Mutating a nanobody against the response regulator Rcp1

The target was the bacterial response regulator Rcp1: MNRSVDILLVEDNPGDVVLTMEAFRLAGIQSRMHTAEDGEKAIAFLDRIGTDRDTPCPDLVLLDLNLPRVNGKDVLAHIKQHPALRRIPVIVLTSSDRPEDIAESYDRHANSYIIKPMEMRRFVYIVTKIDEFWFSAATPPPQ

The starting binder was a 113-residue nanobody: DVQLVESGGGLVQPGGSLRLSCAASESISGFNFMAWYRQGPGEQRELVAVIFSDGRTNYADSVKGRFTISRDNAKNMVYLLMSNLRPEDTAVYYCNRLFGPPWGQGTQVTVSS

The predicted pose of the binder on its target:
């Protein structure tokens, strides 16, 4: 991989942030992980793209739906309804397996829905597939 | 199924120390991580400390500098050394190698002035 990728991880659980970062490390993916601990901070980060030269446009958003106070589905809607942001791929990465959460996420144009695995080796496998599909094979959207 | 049994909890005064133990029913050397979680009264379970297979560790901000996670692969044991305990450390403590359930019985730590 010739460049580091920028990832916005929207996750309120600090333990899950640490374990997600470990999965990317074990997969050998060079990434800059930007974190937002709630939907409000995620939207603030996204609104700075293009107006704040110190805020890079993410190559991917990893979004947990189970956020306190602000619904993760509202973050997803914010991205996909905004003309400057809607090209950013969004993968929902969440513990919810409820069919209504899956359906609503795709209705709101999530690019993929992934149920968090219970084991690290499965998580590394999933992250490797994200890398192969989104970073190694796909042409990134123009910024 | 890997069985994990927590022990070593108890009643302690503020500023005191405890060492928690986690005994595994099979070898822990192949696990990518082992972690301690805790759940206080009416609170959500939170990650307290993690140790990865290469020996790196990470701690919740609330316990940094006071808690130390370690492991003994030969004994299939993971430990949490807790020092300078505070009333807010009162919780049931759980060890796990998974991101979620199943959870063991846990071990109660009570810090009472």
């Amino acid at each position: 991989m010739n460049r580091s990728v920028d990832i916005l991880l929207v996750e309120d659980n600090p333990g899950d942030v640490v374990l997600t970062m470990e999965a990317f490390r074990l997969a050998g993916i060079q990434s800059r992980m930007h974190t937002a601990e709630d939907g409000e901070k995620a939207i603030a980060f996204l609104d700075r793209i293009g107006t704040d030269r110190d805020t890079p446009c993410p190559d991917l958003v990893l979004l947990d739906l189970n956020l306190p106070r602000v619904n993760g589905k509202d973050v997803l809607a914010h991205i996909k309804q905004h003309p400057a942001l809607r090209r950013i791929p969004v993968i929902v990465l969440t513990s919810s397996d409820r069919p209504e959460d899956i359906a609503e996420s795709y209705d709101r144009h999530a690019n993929s829905y992934i149920i968090k695995p219970m084991e690290m080796r499965r998580f590394v496998y999933i992250v490797t597939k994200i890398d192969e599909f989104w970073f190694s094979a796909a042409t990134p959207p123009p910024q | 199924d890997v069985q994990l049994v927590e022990s070593g909890g108890g009643l302690v005064q503020p500023g005191g120390s405890l060492r928690l133990s986690c005994a595994a029913s099979e070898s822990i050397s192949g696990f990518n991580f082992m972690a301690w979680y805790r759940q206080g009264p009416g609170e959500q379970r939170e990650l307290v400390a993690v140790i990865f297979s290469d020996g790196r560790t990470n701690y919740a901000d609330s316990v940094k500098g006071r808690f130390t996670i370690s492991r003994d692969n030969a004994k299939n044991m993971v430990y949490l050394l807790m020092s300078n305990l505070r009333p807010e450390d009162t919780a049931v403590y759980y060890c796990n190698r998974l991101f979620g359930p199943p959870w063991g019985q846990g071990t109660q730590v009570t810090v009472s002035s």

Residues are numbered sequentially along each chain, without an antibody numbering scheme. However plausible they look, all the structures and binding effects here were computed, and none was measured.

The site combined helical surface, including target Val18, Leu19, Glu22, Arg25, Met120 and Phe123, with a loop running from Pro117 to Glu119. Of the nanobody's binding loops, CDR1 lay against target Leu19 and Met120, while CDR2 met Val18 and formed salt bridges with Glu22 and Arg25. CDR3 covered the target loop and its hydrophobic neighbors. Each mutant was built on, and compared with, the current lead, meaning the best design up to that point.

Mutant 1. Changing valine 50 to leucine in CDR2 seemed to hurt predicted binding badly. Valine had only grazed target Val18 and Leu19. The longer leucine rested against Leu19, as binder Phe52 now did too, but binder Asp54 lost its salt bridge to target Arg25, and binder Arg56 no longer leaned on that arginine. The added bulk may have shifted CDR2 away from its polar partner. The starting design remained the lead.

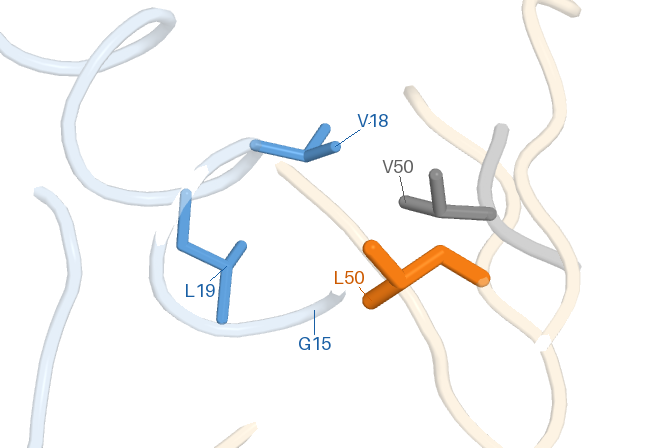
Valine 50 to leucine beside target Gly15, Val18 and Leu19, with the old side chain in gray, the new one in orange and target residues in blue. Each close-up shows one of several predicted models, with close polar atoms joined by dashes; the description keeps to bonds found in a majority of the models.

Mutant 2. When phenylalanine 33 in CDR1 was mutated to tryptophan, predicted affinity fell sharply. Phenylalanine had sat against the hydrophobic side chains of target Leu19 and Met120, whereas the mutant could not be placed on the target with confidence. The larger double ring may not have fitted the available space.

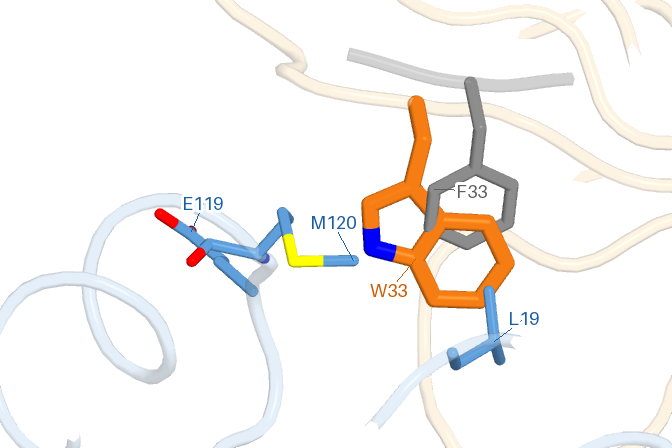
Phenylalanine 33 to tryptophan, with target Leu19, Glu119 and Met120.

Mutant 3. Arginine 56 to tyrosine, in CDR2, was evaluated for its effect on binding, and the prediction was strongly unfavorable. Arginine had formed a salt bridge with target Glu22 and lain against target Arg25, despite their shared positive charge. With tyrosine, no reliable bound arrangement emerged. The salt bridge was probably worth more than any relief from charge repulsion.

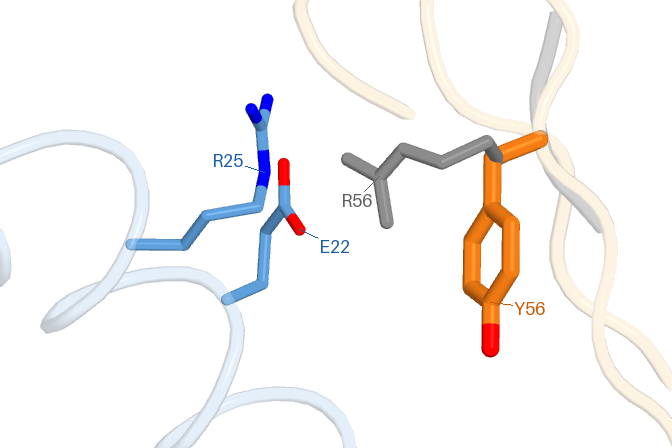
Arginine 56 to tyrosine, overlaid on the earlier design's pose, with target Glu22 and Arg25.

Mutant 4. Carrying phenylalanine 33 to serine, the nanobody was expected to bind far worse than the current lead. Its position on the target became uncertain. Serine is small and polar, so it presumably could not replace the ring's hydrophobic contact with target Leu19 and Met120.

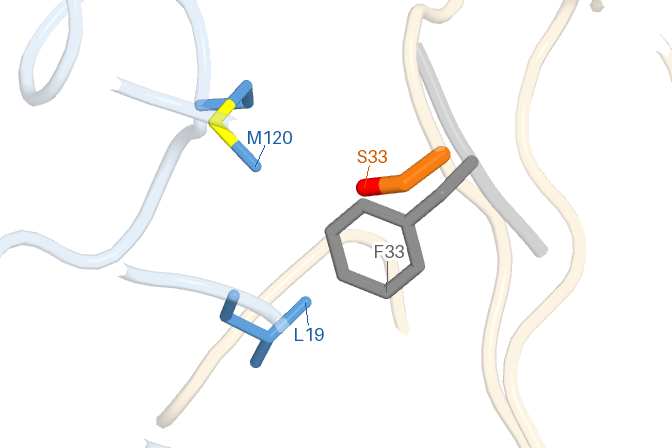
Phenylalanine 33 to serine, with target Leu19 and Met120.

Mutant 5. The change of phenylalanine 99 to leucine in CDR3 appeared to help predicted binding. Phenylalanine had nestled among target Leu19, Pro117, Met118, Glu119, Met120 and Phe123, with a hydrogen bond joining its backbone to that of Met118. Leucine kept the bond and all of that packing except against Glu119. The contacts alone did not explain the gain, though a smaller, more flexible hydrophobic side chain may have settled in more comfortably. This mutant became the current lead.

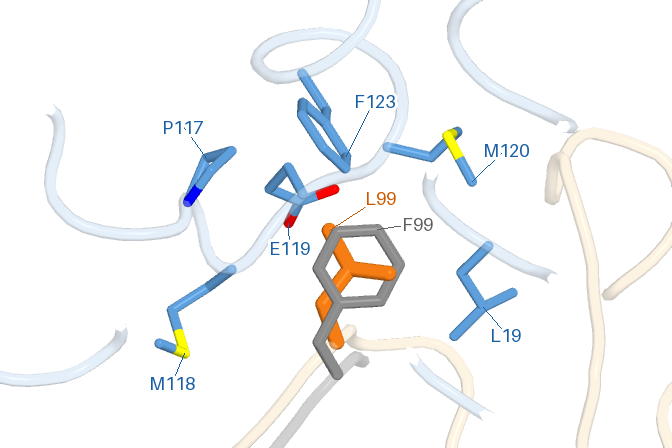
Phenylalanine 99 to leucine among target Leu19, Pro117 through Met120, and Phe123.

Mutant 6. As a result of mutating leucine 98 to isoleucine, next door in CDR3, computed affinity dropped steeply. Both side chains touched target Met118 and Glu119, so the contacts offered no explanation. Isoleucine branches closer to the backbone, which might have strained the loop beside binder Leu99. Leucine stayed.

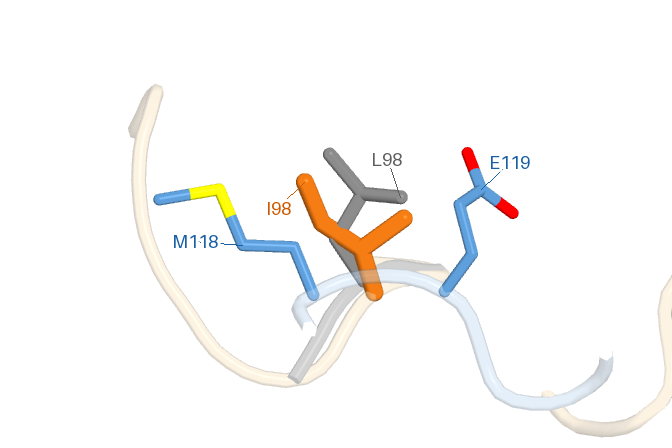
Leucine 98 to isoleucine, with target Met118 and Glu119.

Mutant 7. For asparagine 32 to methionine, in CDR1, the predicted effect on binding was neutral. Asparagine had rested on target Met120, and methionine reached Arg121 as well. The extra contact brought no clear benefit, perhaps because holding a flexible side chain still has a cost of its own. The mutation was not carried forward.

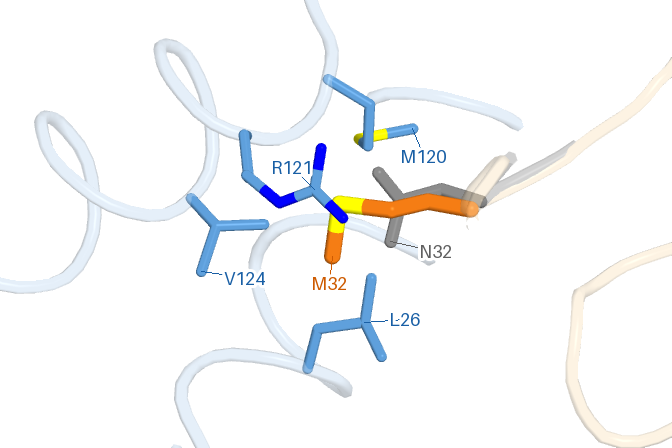
Asparagine 32 to methionine, with target Leu26, Met120, Arg121 and Val124.

Mutant 8. With valine 50 changed to alanine, the nanobody was predicted to bind worse than the current lead. Valine's light touch on target Val18 and Leu19 gave way to no consistent target contact. Since the larger leucine had also lost ground, valine seemed about the size this spot could use, filling space without crowding CDR2.

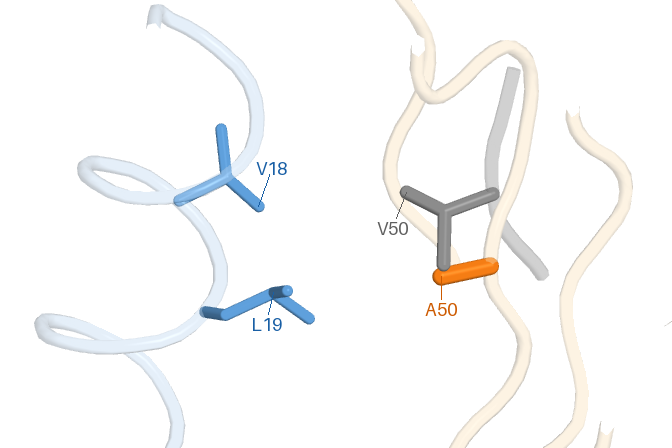
Valine 50 to alanine, with target Val18 and Leu19.

Mutant 9. Changing asparagine 58 to leucine in CDR2 seemed to do serious harm to modelled binding. Asparagine had lain against target Val18, a seemingly natural partner for leucine, yet the mutant yielded no trustworthy complex. That contact did not account for the loss. The polar amide may have supported the loop or suited a partly exposed position.

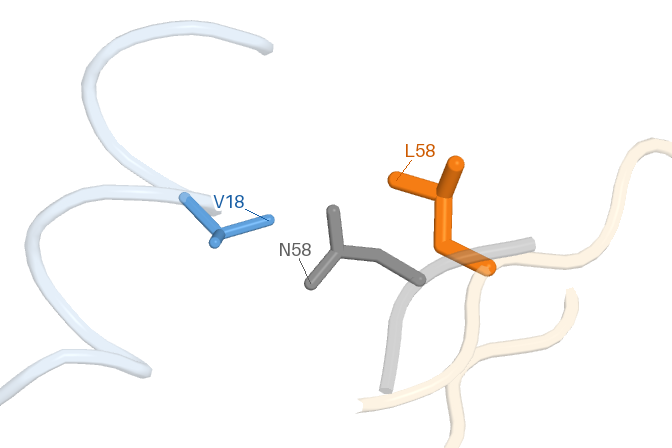
Asparagine 58 to leucine, next to target Val18.

Mutant 10. After the mutation of phenylalanine 33 to leucine, expected affinity decreased greatly. Leucine still met target Met120 but no longer reached Leu19, suggesting that the ring was needed to span the two. The same substitution had helped at binder position 99, so its value evidently depended on the surroundings.

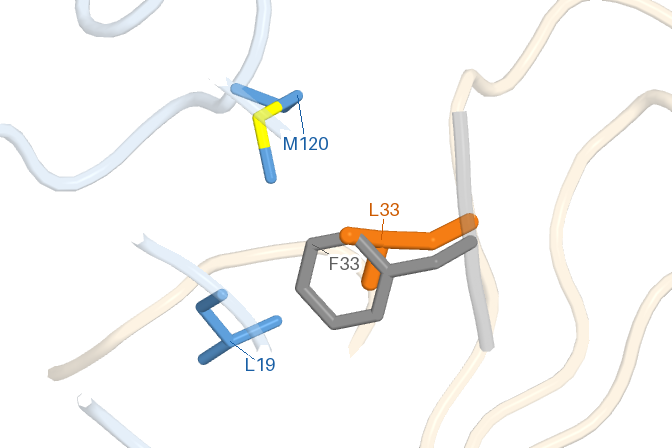
Phenylalanine 33 to leucine, with target Leu19 and Met120.

Mutant 11. Leucine 98 to proline was assessed next, and the computed verdict on binding was very unfavorable. Leucine had pressed against target Met118 and Glu119, while the proline mutant had no dependable placement. Proline restricts the backbone and may have distorted CDR3 right beside the hydrogen bond from binder Leu99 to the target.

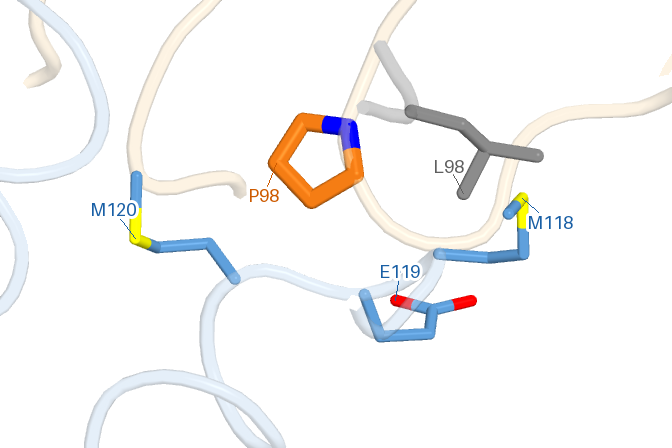
Leucine 98 to proline, overlaid on the earlier design's pose, with target Met118, Glu119 and Met120.

Mutant 12. Bearing phenylalanine 33 to isoleucine, the nanobody was modelled as binding much more weakly than the current lead. The ring that had linked target Leu19 and Met120 was gone, and how the mutant would sit was unclear. With tryptophan, serine and leucine also faring poorly, this position appeared to need phenylalanine's size and flat shape as well as its hydrophobicity.

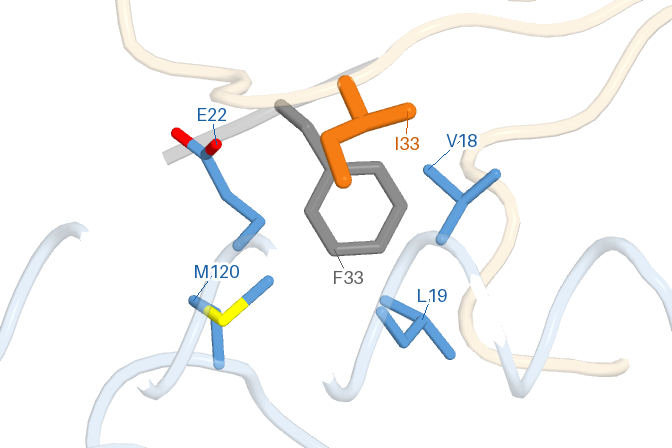
Phenylalanine 33 to isoleucine, with target Val18, Leu19, Glu22 and Met120.

Mutant 13. The asparagine 32 to tyrosine change seemed to improve predicted binding. Tyrosine kept the contact with target Met120 and extended to Leu26 and Arg121. Methionine had not engaged Leu26, so that reach, or the rigidity of the ring, may have made the difference. Elsewhere, binder Arg97 lost its salt bridge to target Glu119, apparently an affordable loss. This mutant, holding both Tyr32 and Leu99, became the current lead.

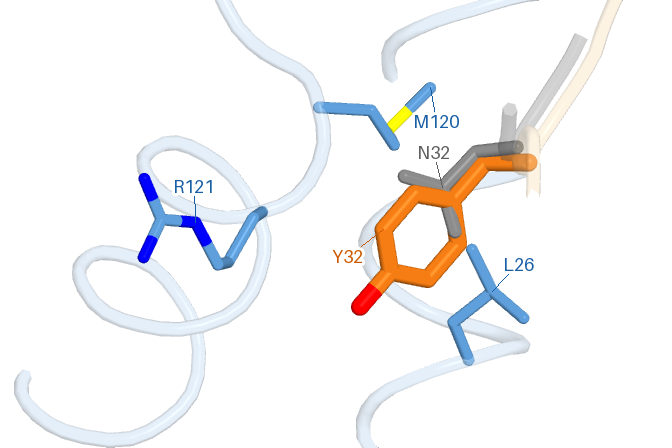
Asparagine 32 to tyrosine, with target Leu26, Met120 and Arg121.

Mutant 14. On returning leucine 99 to phenylalanine, predicted affinity decreased. In this background both residues touched target Leu19, Pro117 through Met120, and Phe123, and both made the backbone hydrogen bond to Met118. Matching contacts could not explain the difference, but the preference for leucine held with either asparagine or tyrosine at binder position 32. Leu99 was retained.

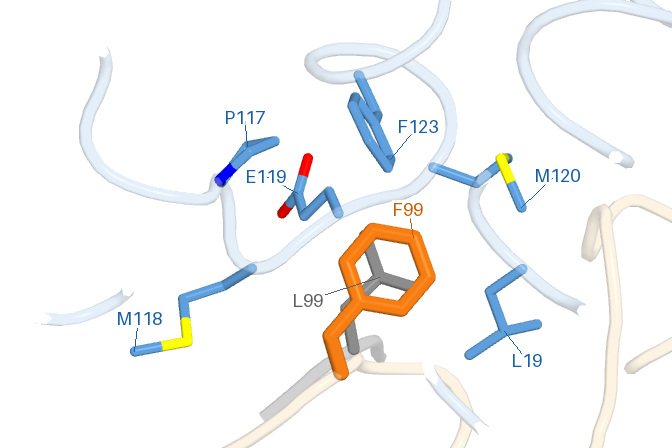
Leucine 99 to phenylalanine among target Leu19, Pro117 through Met120, and Phe123.

Mutant 15. Phenylalanine 52 to leucine, in CDR2, received a strongly unfavorable binding prediction. The ring had lain against target Glu22, and without it no convincing binding geometry was found. A flat aromatic face may have covered the glutamate's carbon chain in a way that branched leucine could not. The lead was unchanged.

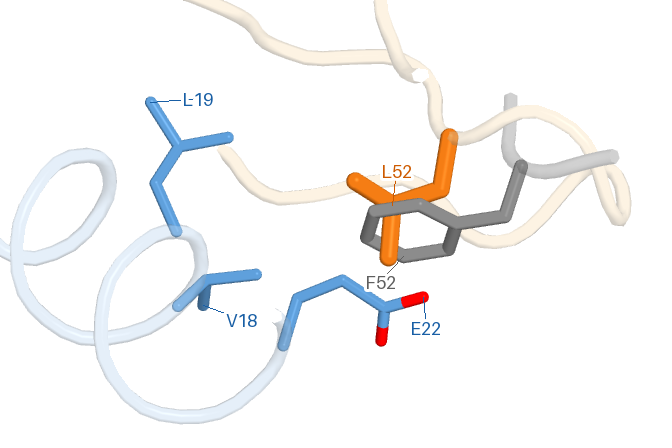
Phenylalanine 52 to leucine, with target Val18, Leu19 and Glu22.

The best design overall was mutant 13, which combined phenylalanine 99 to leucine with asparagine 32 to tyrosine. It was predicted to bind far better than the starting nanobody, and its interface was modelled with confidence.

Its sequence was: DVQLVESGGGLVQPGGSLRLSCAASESISGFYFMAWYRQGPGEQRELVAVIFSDGRTNYADSVKGRFTISRDNAKNMVYLLMSNLRPEDTAVYYCNRLLGPPWGQGTQVTVSS

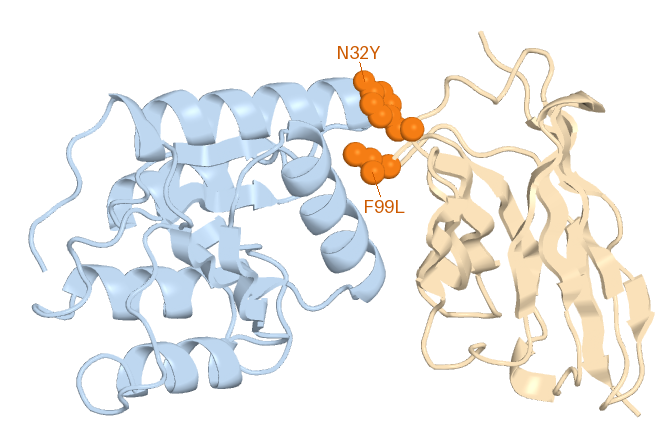
The whole final complex, with the target in pale blue, the binder in pale orange and the changed side chains, Tyr32 and Leu99, as orange spheres.

For this face of Rcp1, the predictions favored closely fitted hydrophobic side chains around target Leu19 and Met120, with complementary charges alongside. In CDR3, binder position 99 made the broadest contact and did better with leucine than phenylalanine, while its backbone bonded to target Met118. Position 98 also preferred leucine. In CDR1, the favored pair was phenylalanine at 33, spanning target Leu19 and Met120, and tyrosine at 32, reaching Leu26 and Arg121. In CDR2, the best model kept a modest valine at 50, an aromatic ring at 52 and asparagine at 58, with binder Asp54 and Arg56 pairing with target Arg25 and Glu22, respectively.

The predictions argued against resizing binder Val50, giving up the charge of Arg56, replacing Phe33 or Phe52, and putting isoleucine or proline at 98. They also gave no reward for hydrophobicity alone, as leucine at 58 showed: each side chain seemed to need a shape suited to its own part of the target.